# Mutations in a minibinder against a DUF2325 domain-containing protein

Target, a DUF2325 domain-containing protein from Bacillaceae: MKTVLIVGGRRNKSFEKKGHEKQFRIMHHPAHVKQKKSKKYFESMIKQSDCIILYTDACSHQNMWDIRELSKSHQKPIVYPKGTGTSQALQLAREALEKKQIC

Starting minibinder, 92 residues: MKELSAKEALEALKEIVKAVKKFQKEYIKKGGDVNDPNIKSFFMSFDFVEQQLKDGDDNKNVQNLAYSLYSNSKSPEGRKAIADIFKKWLGQ

In silico complex, binder last:
């Protein structure tokens, strides 16, 4: 079972419900926006995940850069949903994980 | 956003980055305050987009990123500088 880390967005039952339907374990870190977090904090969560969904209004620019760097160094796909739809965000995560497995 | 081919998406993203860089040069030339938090955030956001293009990240994913950063920008001047390109992408 793959674990999806969600950074930002509003915590809601839809992510957990639809994630379960897609055989995903959901780790959700909802936005308390613009609060700067250490790189070590994100590294711990990223290492426990298989894919990252990042909502860009959820963190500082430094944290966005840190999360992306960690995504690359730990080989964890990262996706950026354009809207708030949970099904679309989870579909992006599924596609990213499938591309990694094929390659 | 409309469904674009991978090539079309890449060209559209390059157009966005070019427009932001042009706007940044003009903003500085006119004595704009580069330390204004909203404009600074706008420039930093599109530096992030540019880096992902340079790294060869998935073009659809980078499009979603660019759209999200554009939509959430609190800089009216920044949004105006690239609005026409996004209108073209969204079919407006």
């Amino acid at each position: 079972m793959k674990t999806v880390l969600i950074v930002g967005g509003r915590r809601n039952k839809s992510f957990e419900k639809k994630g379960h339907e897609k055989q995903f374990r959901i780790m959700h870190h909802p936005a308390h926006v613009k609060q700067k977090k250490s790189k070590k904090y994100f590294e711990s969560m990223i290492k426990q995940s298989d894919c990252i969904i990042l909502y860009t209004d959820a963190c500082s620019h430094q944290n966005m850069w840190d999360i992306r760097e960690l995504s690359k160094s730990h080989q964890k796909p990262i996706v950026y949903p354009k809207g708030t739809g949970t099904s679309q965000a989870l579909q992006l995560a599924r596609e990213a994980l499938e591309k990694k497995q094929i390659c | 956003m409309k469904e674009l081919s991978a090539k079309e998406a890449l060209e559209a993203l390059k157009e966005i980055v070019k427009a932001v860089k042009k706007f940044q040069k003009e903003y500085i030339k006119k004595g704009g305050d580069v330390n204004d938090p909203n404009i600074k955030s706008f420039f930093m956001s599109f530096d992030f987009v540019e880096q992902q293009l340079k790294d060869g990240d998935d073009n659809k994913n980078v499009q979603n990123l660019a759209y999200s950063l554009y939509s959430n920008s609190k800089s009216p001047e920044g949004r105006k500088a690239i609005a026409d390109i996004f209108k073209k992408w969204l079919g407006q």

The site combined a partly hydrophobic helical surface on the target (H61, M64, W65 and R68) with nearby T56 and a loop running from I78 to K82. Binder helix 2 lay against the helical surface, and binder helix 3 followed the loop. Between these helices, the binder's D57 and D58 formed salt bridges with the target's R68 and K99, respectively.

All structures and binding outcomes described here were predicted by computation, not measured. Each variant was made from, and compared with, the best design so far, called the incumbent.

1. D58P replaced the binder loop aspartate that paired with target K99. The variant ranked far lower than the starting design, and no binding pose could be predicted with confidence. Proline removes the charge and restricts the backbone, and either effect could have unsettled the loop.

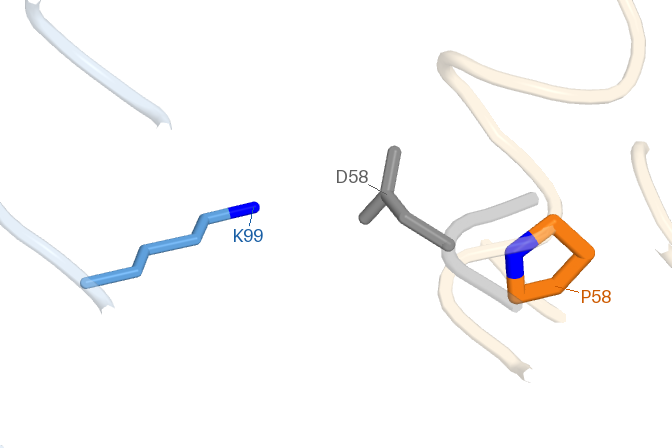
D58P beside target K99, with the variant laid onto the earlier pose and the old side chain in gray, the new one in orange and the target residue in blue. Each close-up shows one of several predicted models, with close polar atoms joined by dashes; the text counts only contacts that most of the models share.

2. N59P+L69E changed two residues of binder helix 3: N59 had no consistent target contact, while L69 rested against target T56 and M64. The pair ranked higher and became the incumbent. E69 formed a hydrogen bond with target T56, P59 made no lasting contact, and binder S68 moved its hydrogen bond from target T56 to the backbone of target P81. A polar partner may suit the threonine, and proline may stabilize the start of the helix, but neither mutation was tested alone.

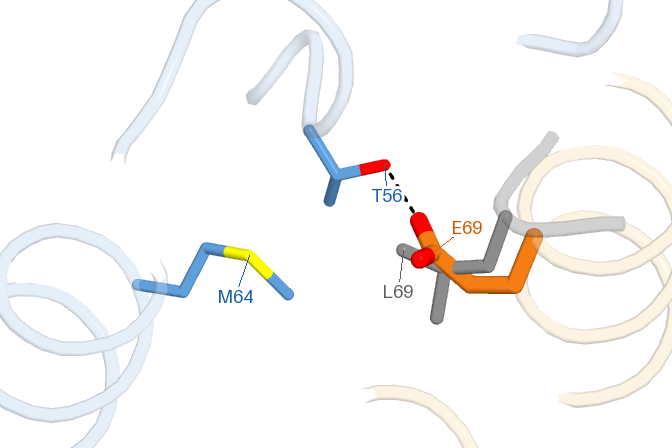
L69E with target T56 and M64.

3. In S41T+N64W, the binder serine that grazed target H61 gained a methyl group, and the asparagine against target K82 became tryptophan. This variant ranked far lower. T41 lay against target H61 and W64 against target K82, while binder S68 switched from the target's P81 backbone back to T56. The bulky indole may have displaced helix 3, although its effect could not be separated from that of S41T.

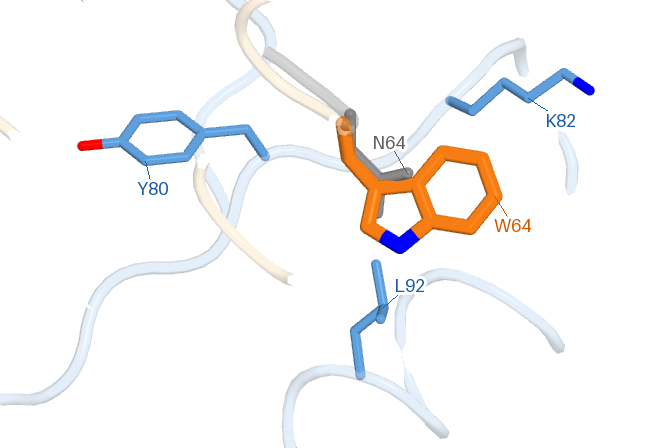
N64W with target Y80, K82 and L92.

4. S41G+L65A shortened binder S41, at the edge of target H61, and binder L65, which leaned on target Y80. The result ranked far lower than the incumbent. The G41 backbone hydrogen-bonded to target H61, and A65 still reached target Y80. Binder Q52 lost its hydrogen bond to that tyrosine, and target K72 changed partners from binder D55 to binder D57. Thinner cover over the ring or a helix loosened by glycine could have been responsible.

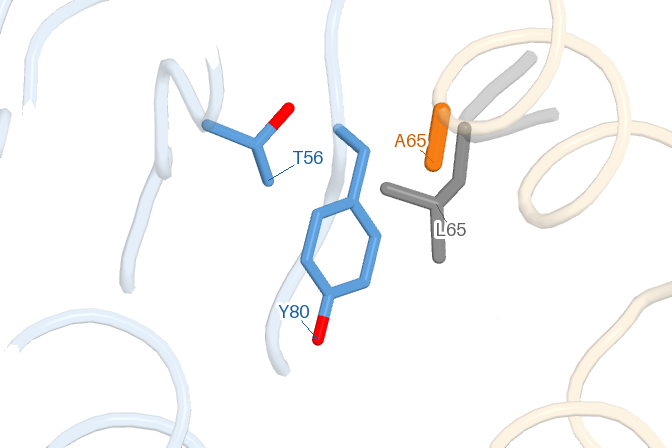
L65A with target T56 and Y80.

5. N64D+S68G altered binder N64, which touched target K82, and binder S68, which hydrogen-bonded to the backbone of target P81. Together the mutations ranked far lower. D64 only brushed target Y80 and L92, G68 held no persistent contact, and binder N61 lost its hydrogen bond to the target's Y80 backbone. Helix 3 appeared to lose some of its hold on the target loop, through either mutation or both.

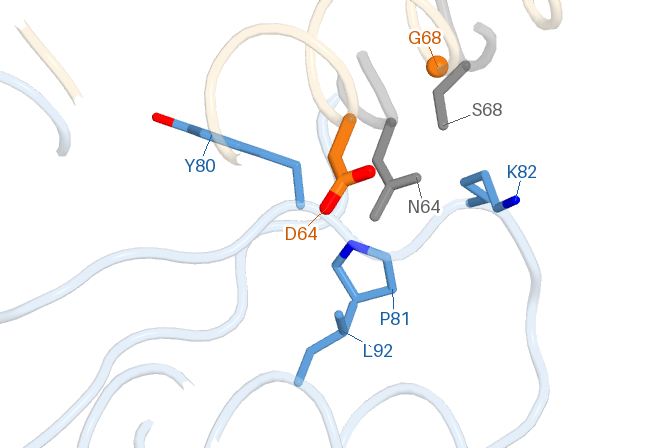
N64D+S68G with target Y80, P81, K82 and L92.

6. D57K reversed the charge of the binder loop residue that formed a salt bridge with target R68. It ranked far lower and gave no reliable pose. Placing lysine near the target's R68 and K72 probably turned an attraction into a repulsion.

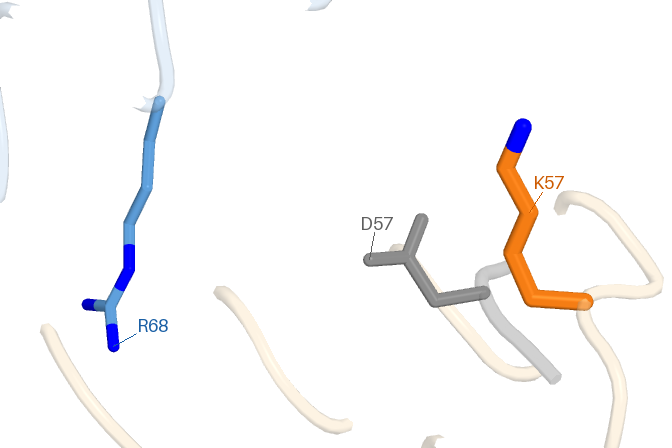
Binder mutation D57K with target R68.

7. E69R put arginine in place of the glutamate that hydrogen-bonded to target T56. The variant ranked lower, and E69 was retained. R69 bonded to both the side chain and backbone of target T56 and formed a salt bridge with the target's D57. Elsewhere, binder F48 left target Y80, and binder S45 and S68 lost hydrogen bonds to target H61 and P81, respectively. Accommodating the longer side chain may have cost more across the interface than the new bonds returned.

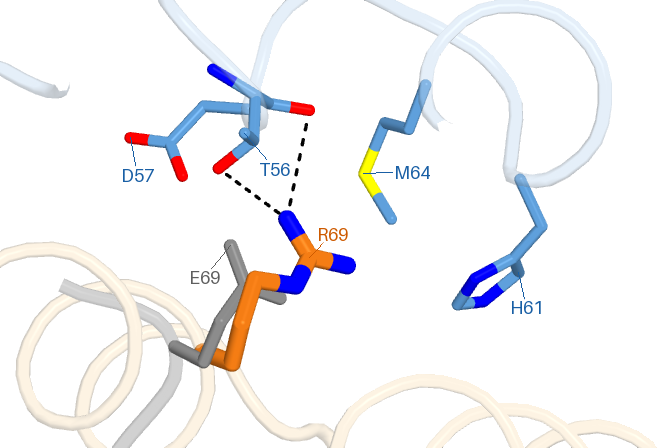
E69R with target T56, D57, H61 and M64.

8. F48L removed the binder's aromatic ring from among target M64, W65, R68 and Y80. This single change ranked far lower. Leucine kept the contacts with target W65 and R68 but reached neither M64 nor Y80. New hydrogen bonds to target H61 and T56 did not compensate, which suggested that the broad phenyl ring was needed to fill this space.

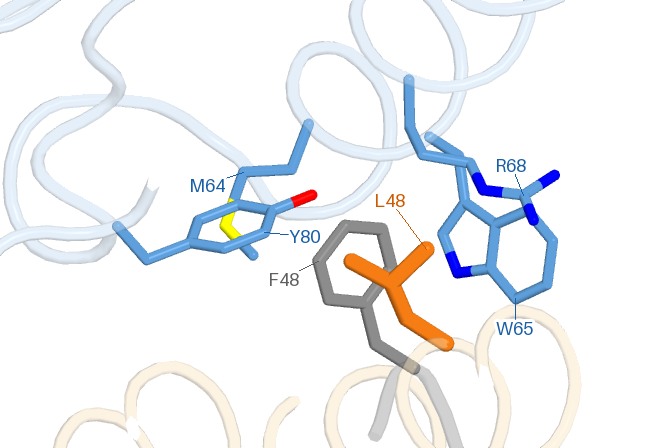
F48L with target M64, W65, R68 and Y80.

9. F48L+D55Y combined the same leucine with replacement of binder D55, which formed salt bridges with target R68 and K72. The double mutant ranked far lower than the incumbent and could not be placed confidently on the target. Losing the acid may have added to the damage, but F48L had already caused a large drop alone, so the contribution of D55Y remained uncertain.

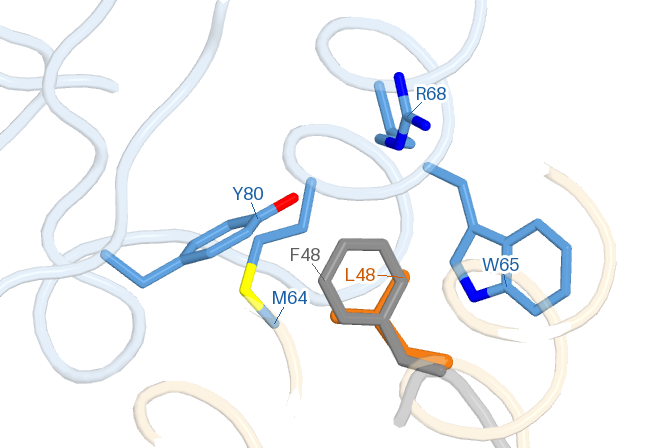
F48L in the F48L+D55Y variant, with target M64, W65, R68 and Y80.

10. L65Y introduced an aromatic side chain where leucine met target Y80. It ranked lower. Y65 contacted target T56 as well as Y80, and new polar contacts appeared elsewhere. However, binder F48 lost its packing against target M64 and Y80, and binder Q52 lost its hydrogen bond to the latter. The larger residue probably crowded its neighbors away from the target tyrosine.

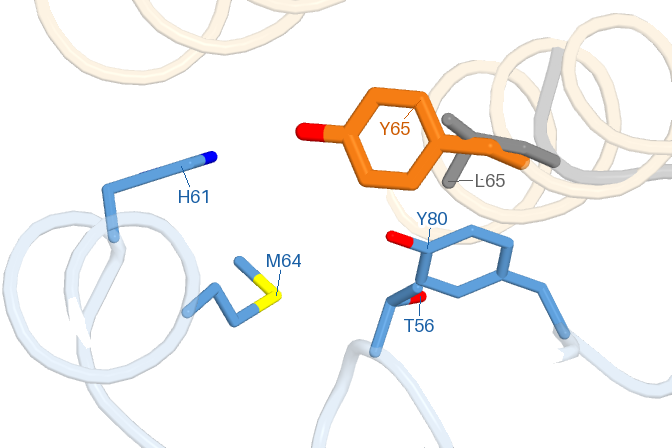
L65Y with target T56, H61, M64 and Y80.

11. D58L exchanged the acidic partner of target K99 for a hydrophobic residue. The variant ranked far lower, with no dependable pose. Leucine lacks the backbone constraint of proline, so the similar outcomes of D58L and D58P pointed to loss of the aspartate itself, whether for its salt bridge or for its role in shaping the loop.

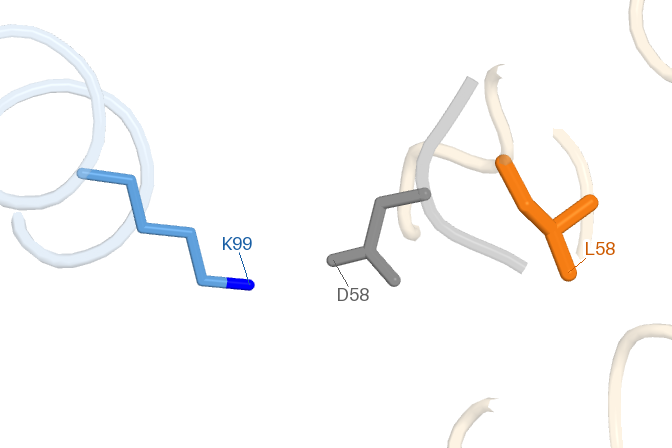
D58L beside target K99, with the variant laid onto the earlier pose.

12. Q52D placed a short acid where glutamine lay against target R68 and hydrogen-bonded to target Y80. Against the incumbent, it ranked far lower. D52 formed salt bridges with target R68 and K72, but binder F48 lost target Y80, binder M44 moved from target H61 to W65, and binder S45 lost a hydrogen bond to that histidine. The new charge pairs may have pulled helix 2 out of its favored position.

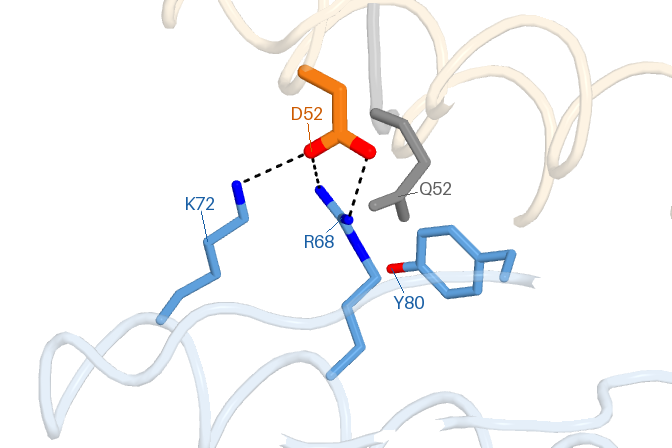
Q52D with target R68, K72 and Y80.

13. Q52R+L65A changed two binder residues that contacted target Y80, of which Q52 also touched target R68. The combination ranked far lower, and its placement on the target was uncertain. Arginine could have been repelled by target R68, while alanine offered less surface for packing. L65A appeared only in double mutants, leaving its own cost unknown.

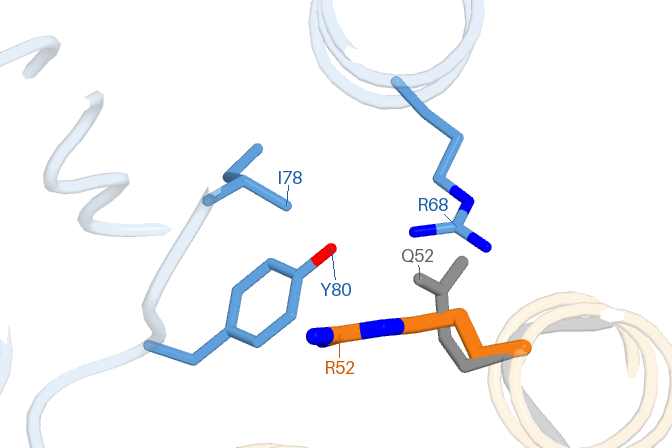
Q52R with target R68, I78 and Y80, shown with the variant laid onto the earlier pose.

14. N64F substituted phenylalanine for the asparagine beside target K82. It ranked far lower than the incumbent. The ring settled against target L92 instead, and binder S68 lost its hydrogen bond to the target's P81 backbone. Consistent with the variants carrying tryptophan or aspartate here, this suggested that a small, neutral polar residue better suited the edge of the target loop.

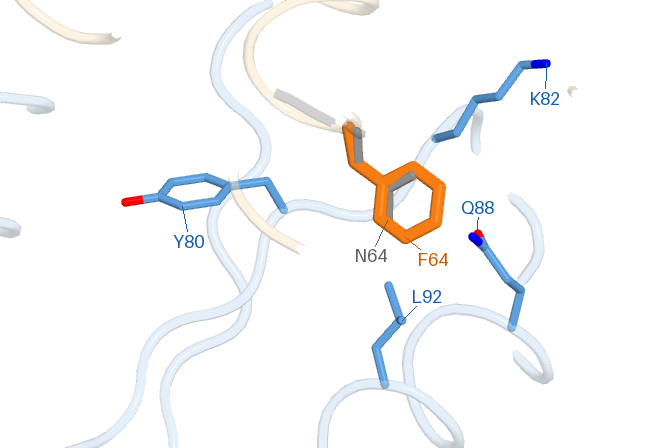
N64F with target Y80, K82, Q88 and L92.

15. Q52V replaced the glutamine that touched target R68 and hydrogen-bonded to target Y80 with a small, branched hydrophobic residue. This variant ranked higher and was carried forward. V52 packed against both target residues, with no contact changes elsewhere. The hydrogen bond was evidently dispensable, and a compact, uncharged side chain probably fitted between the arginine's aliphatic stem and the tyrosine ring better than the polar or charged alternatives.

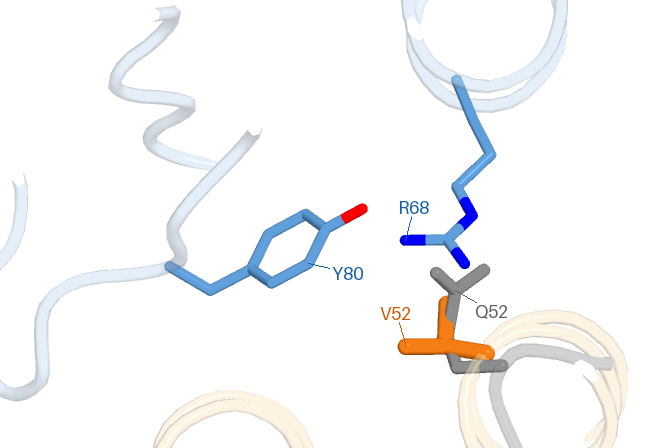
Q52V with target R68 and Y80.

16. A6S added a hydroxyl group in binder helix 1, at a position with no regular target contact. The variant ranked about level with the incumbent and was not adopted. S6 also stayed out of the interface, which probably explained why the small change mattered little.

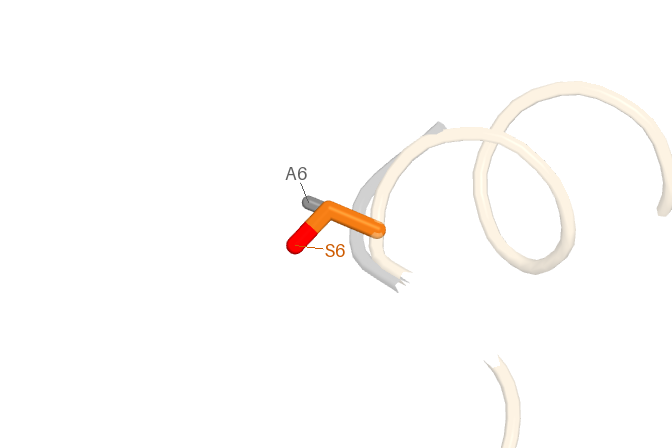
A6S, with no target residue close enough to be drawn.

17. A12L enlarged another helix 1 alanine that made no sustained contact with the target. It ranked higher and became the incumbent. L12 likewise lay outside the interface, although binder N64 gained contact with target P81. Binder Y67 left target K82, and binder K60 lost a salt bridge with target E95. These shifts did not clearly explain the gain; better packing within the binder was one possibility.

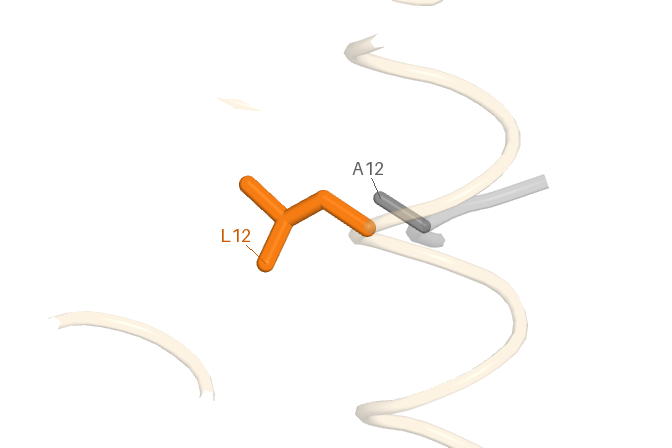
A12L, with no target residue near enough to be shown.

18. N61D converted an amide to an acid at the binder position that hydrogen-bonded to the backbone of target I78 and Y80 and touched target V79. The mutation ranked lower. D61 lost those bonds and only skimmed target V79, Y80 and L92. Asparagine can both donate and accept hydrogen bonds, whereas charged aspartate only accepts them, which likely made it a poorer match for the exposed backbone.

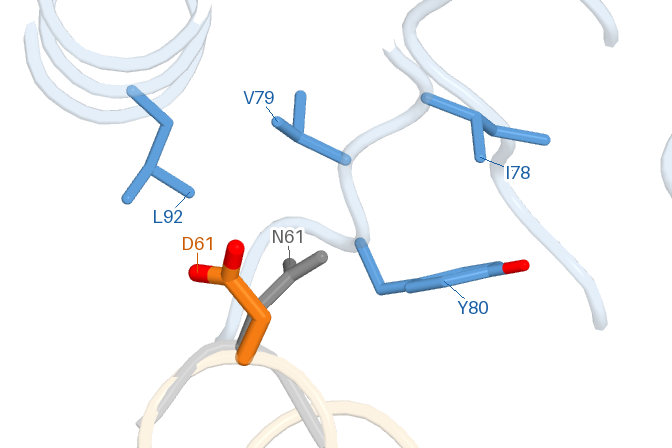
N61D with target I78, V79, Y80 and L92.

The best design was variant 17, carrying A12L+Q52V+N59P+L69E. It ranked far higher than the starting design, and its interface was predicted with confidence.

Final minibinder: MKELSAKEALELLKEIVKAVKKFQKEYIKKGGDVNDPNIKSFFMSFDFVEQVLKDGDDPKNVQNLAYSEYSNSKSPEGRKAIADIFKKWLGQ

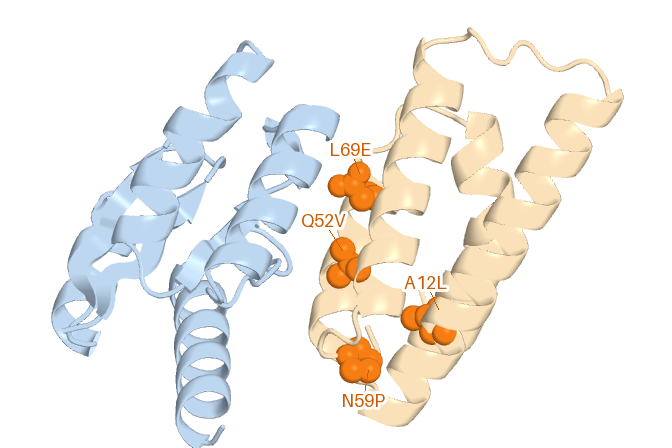
The whole final complex, with the target in pale blue, the binder in pale orange and the side chains that differ from the start as orange spheres.

The predictions favored a closely fitted hydrophobic center. This comprised phenylalanine at binder position 48, spanning target M64, W65, R68 and Y80, a compact valine at 52 against target R68, and leucine at 65 against target Y80. Beside it, they favored acids at binder positions 57 and 58, facing target R68 and K99. Binder D55 also paired with target R68 and K72, and binder S41, M44 and S45 engaged target H61, although none of these was tested alone.

Along the target loop, the predictions favored neutral amides at binder positions 61 and 64, both of which hydrogen-bonded to the target backbone in the final model. Glutamate at binder 69, introduced together with proline at 59, supplied a partner for target T56, and leucine at 12 helped from outside the interface. The binder changes they disfavored were removing the loop acids, shrinking residue 48, placing charge at 52 or 61, putting aromatic rings at 64 or 65, and using arginine at 69. Variants that gained salt bridges while drawing binder F48 away from target Y80 consistently ranked lower.